Mutating an antibody against a helix-turn-helix protein

An aspartate just before the end of the target chain sits between two antibody arginines, one from each chain. It belongs to a helix-turn-helix domain-containing protein from Eubacteriales, and the binder is an antibody Fv, numbered sequentially along each chain. All structures and binding outcomes here are computed, not measured.

Target: MNKYTPPDFETIQKANAGDFAAMQKLLAHYNAYIMFFATHNGVVNYVYAEEIKARLMKAVLKFDIDR

Starting Fv: VH: QVQLVQSGAEVKKPGASVKVSCRASGYNSSDNKISWVRQAPGQGLEWMGWIAAHNGIPDYSQKLQGRVTMTTDTSTNTVYMELRTLQSDDTAVYYCARRRYFDKKNPESYGKIVWGQGTTVTVSS VL: DVVMTQSPLSLPVTLGQPASISCRSSQSLVYSDGSTSLNWFQQGPGQSPRRLIYKVSTRLSGVPDRFSGSGSGTDFTLKISRVEAEDVGVYYCMQSMNGRSTFGGGTKVEIK

Here is the predicted structure of the unmutated complex.
Amino acid sequence: MNKYTPPDFETIQKANAGDFAAMQKLLAHYNAYIMFFATHNGVVNYVYAEEIKARLMKAVLKFDIDR
Amino acid sequence: QVQLVQSGAEVKKPGASVKVSCRASGYNSSDNKISWVRQAPGQGLEWMGWIAAHNGIPDYSQKLQGRVTMTTDTSTNTVYMELRTLQSDDTAVYYCARRRYFDKKNPESYGKIVWGQGTTVTVSS
Amino acid sequence: DVVMTQSPLSLPVTLGQPASISCRSSQSLVYSDGSTSLNWFQQGPGQSPRRLIYKVSTRLSGVPDRFSGSGSGTDFTLKISRVEAEDVGVYYCMQSMNGRSTFGGGTKVEIK
Repeated sequence: MNKYTPPDFETIQKANAGDFAAMQKLLAHYNAYIMFFATHNGVVNYVYAEEIKARLMKAVLKFDIDR
Repeated sequence: QVQLVQSGAEVKKPGASVKVSCRASGYNSSDNKISWVRQAPGQGLEWMGWIAAHNGIPDYSQKLQGRVTMTTDTSTNTVYMELRTLQSDDTAVYYCARRRYFDKKNPESYGKIVWGQGTTVTVSS
Repeated sequence: DVVMTQSPLSLPVTLGQPASISCRSSQSLVYSDGSTSLNWFQQGPGQSPRRLIYKVSTRLSGVPDRFSGSGSGTDFTLKISRVEAEDVGVYYCMQSMNGRSTFGGGTKVEIK
């Protein structure tokens, strides 16, 4: 099991603001989580993995950083 | 630093479309989430939507969903807002804008908004 | 879309006196963690809007402390403790829940 290590605020803020490199860094940080949900009976569904990534990207962009 | 430069004024007839550009320039001009806000003469501000410039992911206001399309050209650091089926009440100044993020070298800039100069669109018969 | 309703629409104020602007939302602006997404903007004559306050009560750098924001749930207030000539303009509240913003209709502050 992975240990939780939160991404730094600079990475989150930049990804929320639409910075490409920061978004890739954020996706890499959560890759193990993404692959966990995309795996069924030991087989990775890569189509579903890409769908989870797309949903995560939109969720990050929609997040209200100033709450 | 970062500036947002918009295309020039437009005069359109009802039923036409308009496409306004917004180009980011200056130091650290990496694309960001660019918002569009319009203001009719003597009226209040209206949020239209945003687009994430690097990946083209948009979100639109419910009111304008179906009439607005936002796109990006990463090679020129430019985003576009197209509004279709124009009517007279679409007459407004159209602004692009973006939010400043945390910058260790300029922490006082956090959360401030950088605005384009505005683009006047007039819809008249 | 969340509807934001401001009052009053026009607010003539004597120089040096307090001003109070109300903003109400059609639904709660409180997230499950208790945080709230409410902003205040100021637009002087012929100028671009300026963000004054976010997170209900947090002033942006450079915003004078005579501006204060308060409220919760659906009811929010912007106060100017002593109005100065430079405060003339239109004030807007704005919510940004779930990445979609809506502005209030505006309150015009003018010196009487």

That aspartate is D66, and its partners are heavy-chain R99 and light-chain R51. The light chain mostly meets the target's tail, K62 to R67, while the heavy chain also covers the helices bearing Q13, A17 and L61. Each mutant is built on, and compared with, the best design so far, called the working design.

Is light-chain Y31S + G99D tolerated without loss of affinity? No, predicted affinity falls sharply. Y31 in CDR-L1 lies against the target's D64 and R67, and G99 in CDR-L3 makes a backbone hydrogen bond with K62. Serine gives up the ring, and aspartate may strain a backbone suited to glycine, but the mutant cannot be placed reliably, so both explanations are guesses.

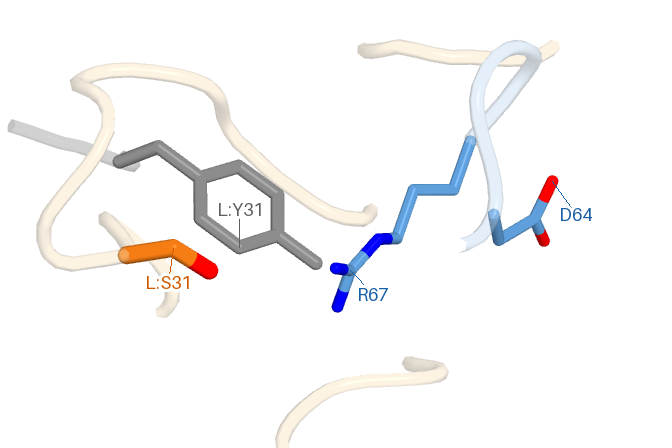
Light-chain Y31S beside target D64 and R67, with the old side chain gray, the new one orange and target residues blue. Here and below, any dashes link polar atoms that lie close in one sampled model; a bond that most other predictions lack is treated as absent in the text.

Quick check on heavy-chain R99N + Y110I: gain, loss, or wash? A large predicted loss. In CDR-H3, R99 forms a salt bridge with the target's D66, while Y110 hydrogen-bonds to it and rests on Q13. No trustworthy complex emerges, plausibly because the pair removes both a charge and a hydroxyl that serve the same carboxylate.

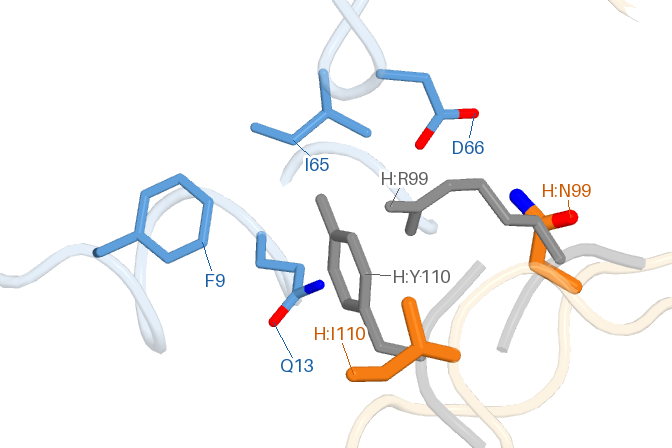
Heavy-chain R99N + Y110I with target F9, Q13, I65 and D66.

Is it true that light-chain S37M + G99D would leave binding unaffected? No, modelled binding drops steeply. S37 in CDR-L1 hydrogen-bonds to the target's D64, which methionine's side chain cannot replicate. The binding mode becomes uncertain, and although G99D has now appeared in two weakened mutants, neither isolates it.

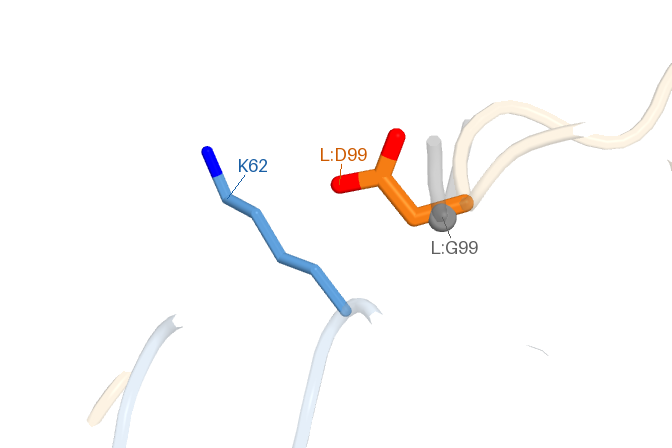
Light-chain G99D beside target K62.

Can heavy-chain Y101Q + light-chain Y31A be made without costing affinity? No, predicted affinity falls. Y101 in CDR-H3 covers the target's Q13, K14 and A17, so this mutant strips an aromatic ring from each chain. Lost packing is a reasonable suspect, though there is no dependable structure to check.

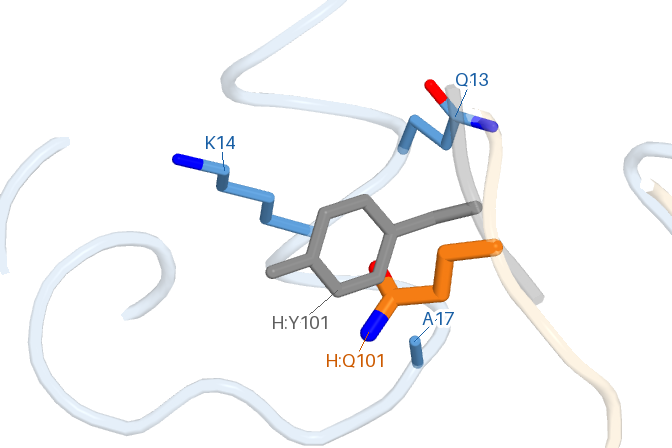
Heavy-chain Y101Q with target Q13, K14 and A17.

Heavy-chain A52R + light-chain Y54L: gain, loss, or wash? A large computed loss, with the complex left unresolved. A52 in CDR-H2 touches the target's L61, and a long, charged arginine probably fits poorly against that nonpolar side chain. Y54L also removes a framework ring that lies against D66, so either mutation could be responsible.

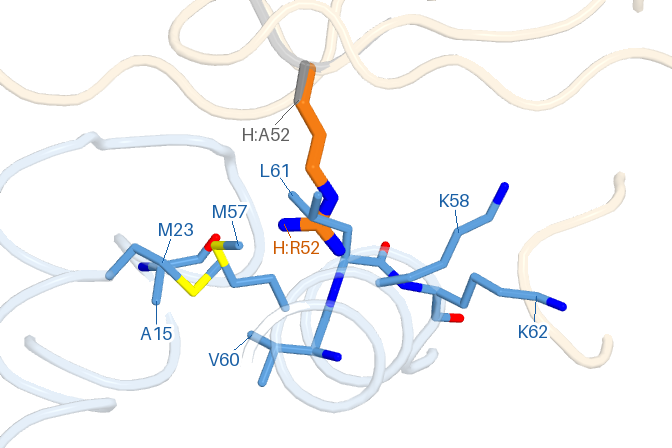
Heavy-chain A52R overlaid on the earlier pose, near target M57, K58, L61 and K62.

Would light-chain D33Y leave binding unaffected? No, binding is predicted to drop. D33 in CDR-L1 only grazes the target's R67, whereas tyrosine packs against F63. New contacts also form with N16 and R67, but heavy-chain R99 and Y110 both lose their bonds to D66, and light-chain Y31 leaves R67. The gains apparently fail to repay that disruption around the tail.

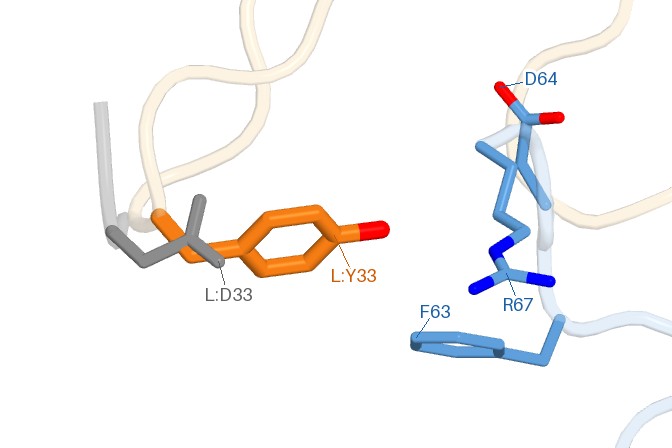
Light-chain D33Y with target F63, D64 and R67.

Is heavy-chain K33N + light-chain D33R tolerated? No, expected affinity is much lower, and the placement is unreliable. K33 in CDR-H1 hydrogen-bonds to the target backbone at N16, A17 and L61. Asparagine is probably too short to bridge these sites, while the new light-chain arginine brings positive charge near the target's R67.

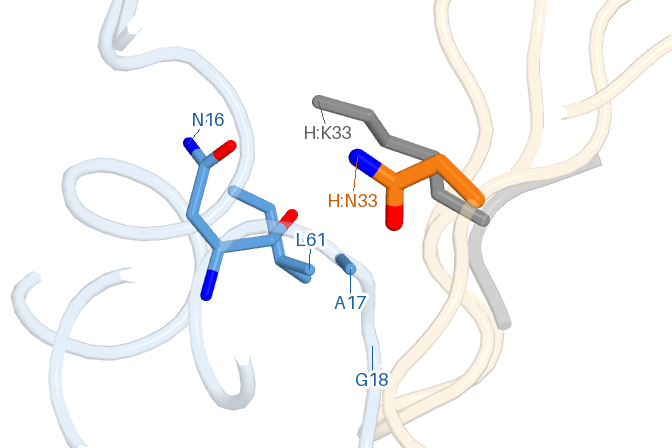
Heavy-chain K33N overlaid on the earlier pose, with target N16, A17, G18 and L61.

Does heavy-chain R99H + light-chain Y31F give a gain, a loss, or a wash? A large predicted loss. Phenylalanine keeps the ring that meets the target's D64 and R67, but histidine is shorter than arginine and mostly neutral, a poor salt-bridge partner for D66. That casts suspicion on R99H, although no credible structure separates the two effects.

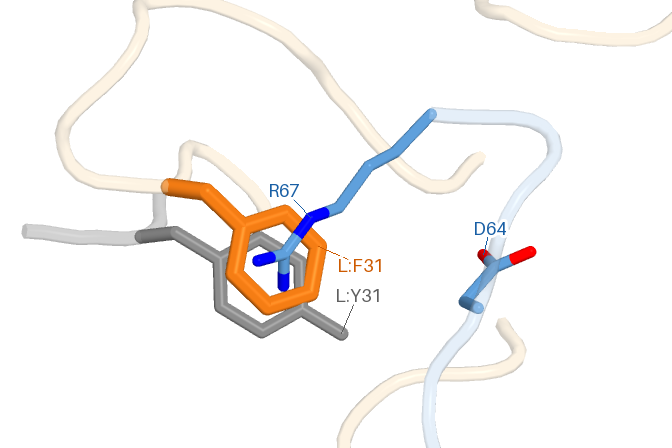
Light-chain Y31F beside target D64 and R67.

Is it true that light-chain Y31D alone would make no difference? No, modelled binding drops sharply, and the Fv finds no clear position. This single mutation shows that the site matters. Aspartate might attract the target's R67, but it gives up the ring's packing and probably repels D64.

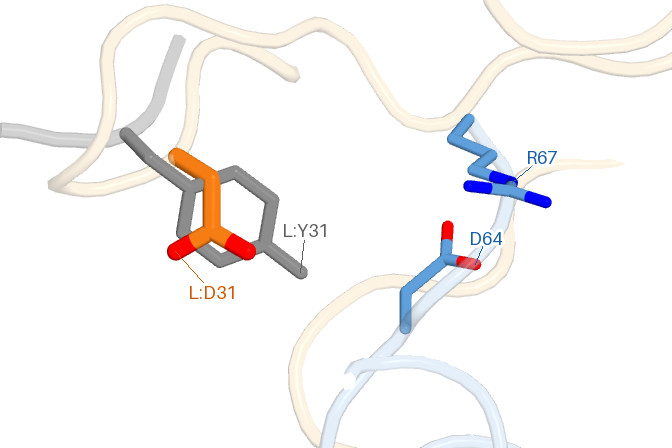
Light-chain Y31D beside target D64 and R67.

Does affinity survive heavy-chain D59N + Y101K? No, the prediction is far weaker. D59 in CDR-H2 lies at the fringe of the target's K58 and K62, and Y101 rests on K14. Removing a negative charge and adding a positive one near these lysines may be unfavorable, but the modelled arrangement is too uncertain to confirm it.

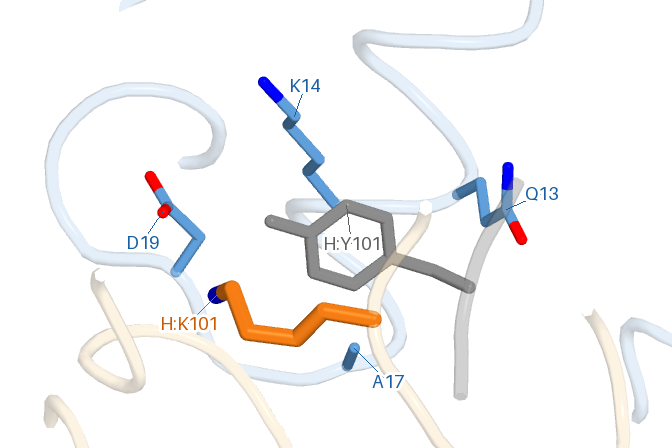
Heavy-chain Y101K overlaid on the earlier pose, with target Q13, K14, A17 and D19.

Heavy-chain Y101I: gain, loss, or wash? A predicted wash. Isoleucine keeps the packing on the target's Q13 and K14 but lets go of A17, and heavy-chain R99 gains a hydrogen bond to N16. The aromatic ring seems dispensable here, and the working design is still the starting Fv.

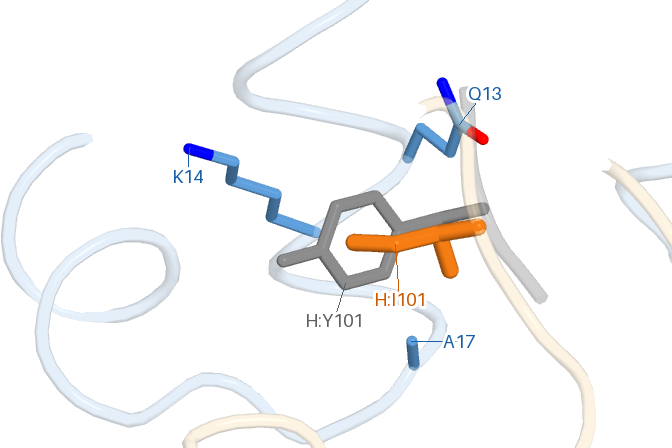
Heavy-chain Y101I with target Q13, K14 and A17.

Would heavy-chain K104R + light-chain S37F leave binding as it is? No, computed binding falls a long way, with no well-defined complex. K104 in CDR-H3 merely brushes the target's E10, and arginine keeps its charge. S37F is the likelier culprit, replacing a small hydrogen-bond partner of D64 with a bulky ring, though it is never tested alone.

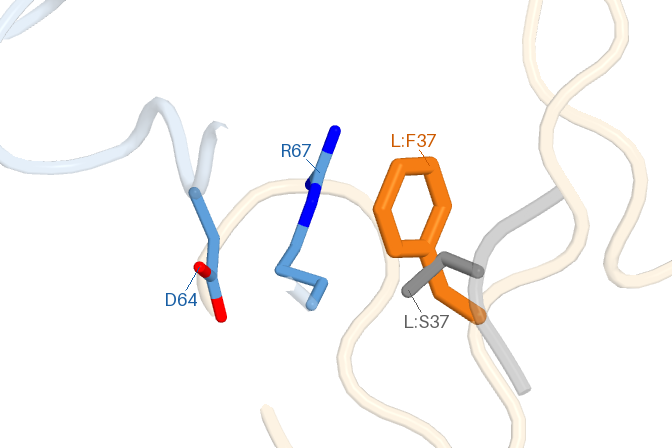
Light-chain S37F beside target D64 and R67.

Is heavy-chain P58V + Y110W tolerated without loss of affinity? Yes, and predicted affinity even improves. Valine in CDR-H2 keeps proline's backbone hydrogen bond to the target's K58. Tryptophan gives up tyrosine's bond to D66 and hydrogen-bonds to Q13 instead, so D66 seems able to spare this partner while its salt bridges remain. Heavy-chain Y101 gains packing on N16, and K33 loses it on A17. Neither mutation can take sole credit, and both enter the working design.

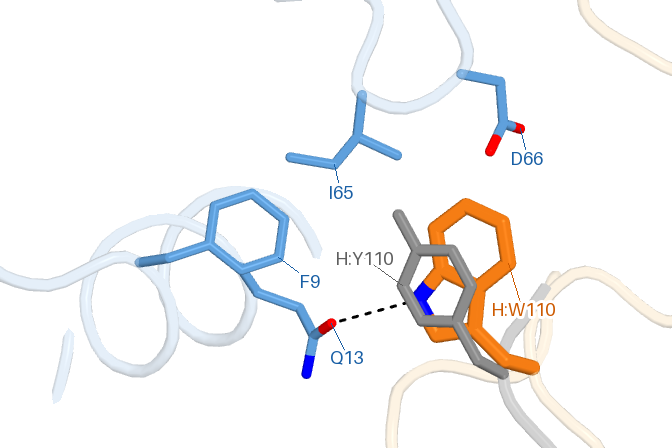
Heavy-chain Y110W with target F9, Q13, I65 and D66.

Heavy-chain H54F: gain, loss, or wash? A predicted gain. Histidine in CDR-H2 packs only on the target's F20, while phenylalanine also reaches G18, M23 and M57. A larger, nonpolar ring likely suits this greasy patch better than a polar imidazole. Heavy-chain D59 now meets K58, and Y101 withdraws from N16. H54F is carried forward.

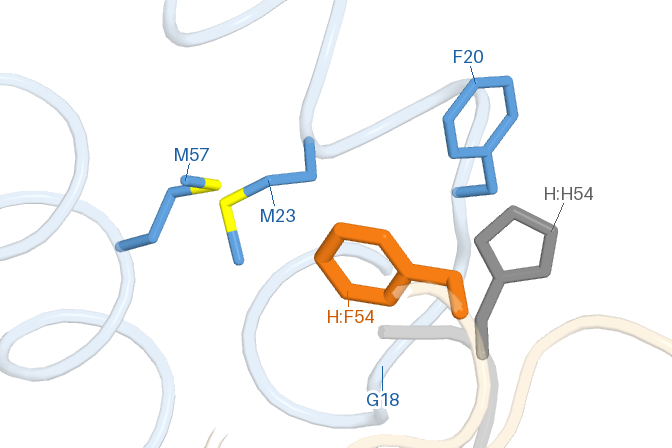
Heavy-chain H54F with target G18, F20, M23 and M57.

Is it true that heavy-chain N32Q + Y101S would leave binding unaffected? No, modelled binding rises. N32 in CDR-H1 hardly reaches the target's A17 and G18, whereas Q32 makes backbone hydrogen bonds with both and packs on G18. Serine largely surrenders tyrosine's contacts with Q13, K14 and A17. Heavy-chain F102 gains a backbone hydrogen bond to K14, and F54 slips off M57. The loops may be settling closer to the target, but the two mutations cannot be separated. Both are kept.

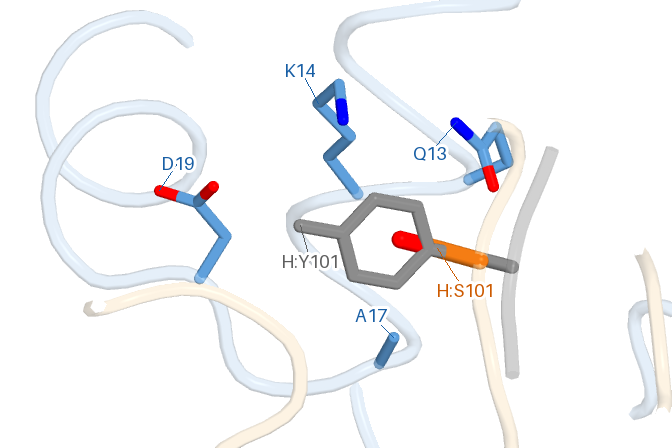
Heavy-chain Y101S with target Q13, K14, A17 and D19.

The best design overall carries heavy-chain N32Q + H54F + P58V + Y101S + Y110W and an unchanged light chain. It is predicted to bind far better than the start, with a confidently modelled interface.

Final Fv: VH: QVQLVQSGAEVKKPGASVKVSCRASGYNSSDQKISWVRQAPGQGLEWMGWIAAFNGIVDYSQKLQGRVTMTTDTSTNTVYMELRTLQSDDTAVYYCARRRSFDKKNPESWGKIVWGQGTTVTVSS VL: DVVMTQSPLSLPVTLGQPASISCRSSQSLVYSDGSTSLNWFQQGPGQSPRRLIYKVSTRLSGVPDRFSGSGSGTDFTLKISRVEAEDVGVYYCMQSMNGRSTFGGGTKVEIK

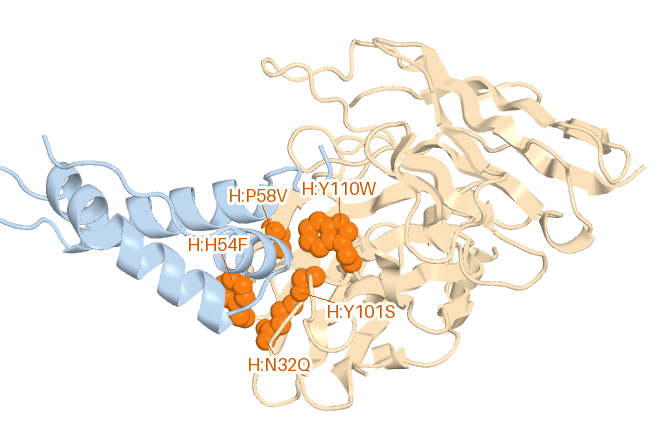
The final complex, with the target pale blue, the binder pale orange and the mutated side chains as orange spheres.

At the target's tail, the predictions favor keeping heavy-chain R99 and light-chain R51 paired with D66, light-chain Y31 across D64 and R67, a small hydroxyl at light-chain 37, and light-chain G99 beside K62. They also favor heavy-chain K33 reaching the target backbone, and W50, A52 and I57 around L61, although several of these residues are tested only in pairs or not at all.

The clearest predicted gain from one mutation is a nonpolar ring at heavy-chain 54, against F20 and M23. Heavy-chain Q32 beside A17 and G18 and W110 against F9 and Q13 are favored within their pairs, and heavy-chain 101 needs no ring. The predictions argue against an acid at light-chain 31 or a tyrosine at light-chain 33 and, less certainly, against bulk at light-chain 37 or heavy-chain 52 and added positive charge near the target's lysines.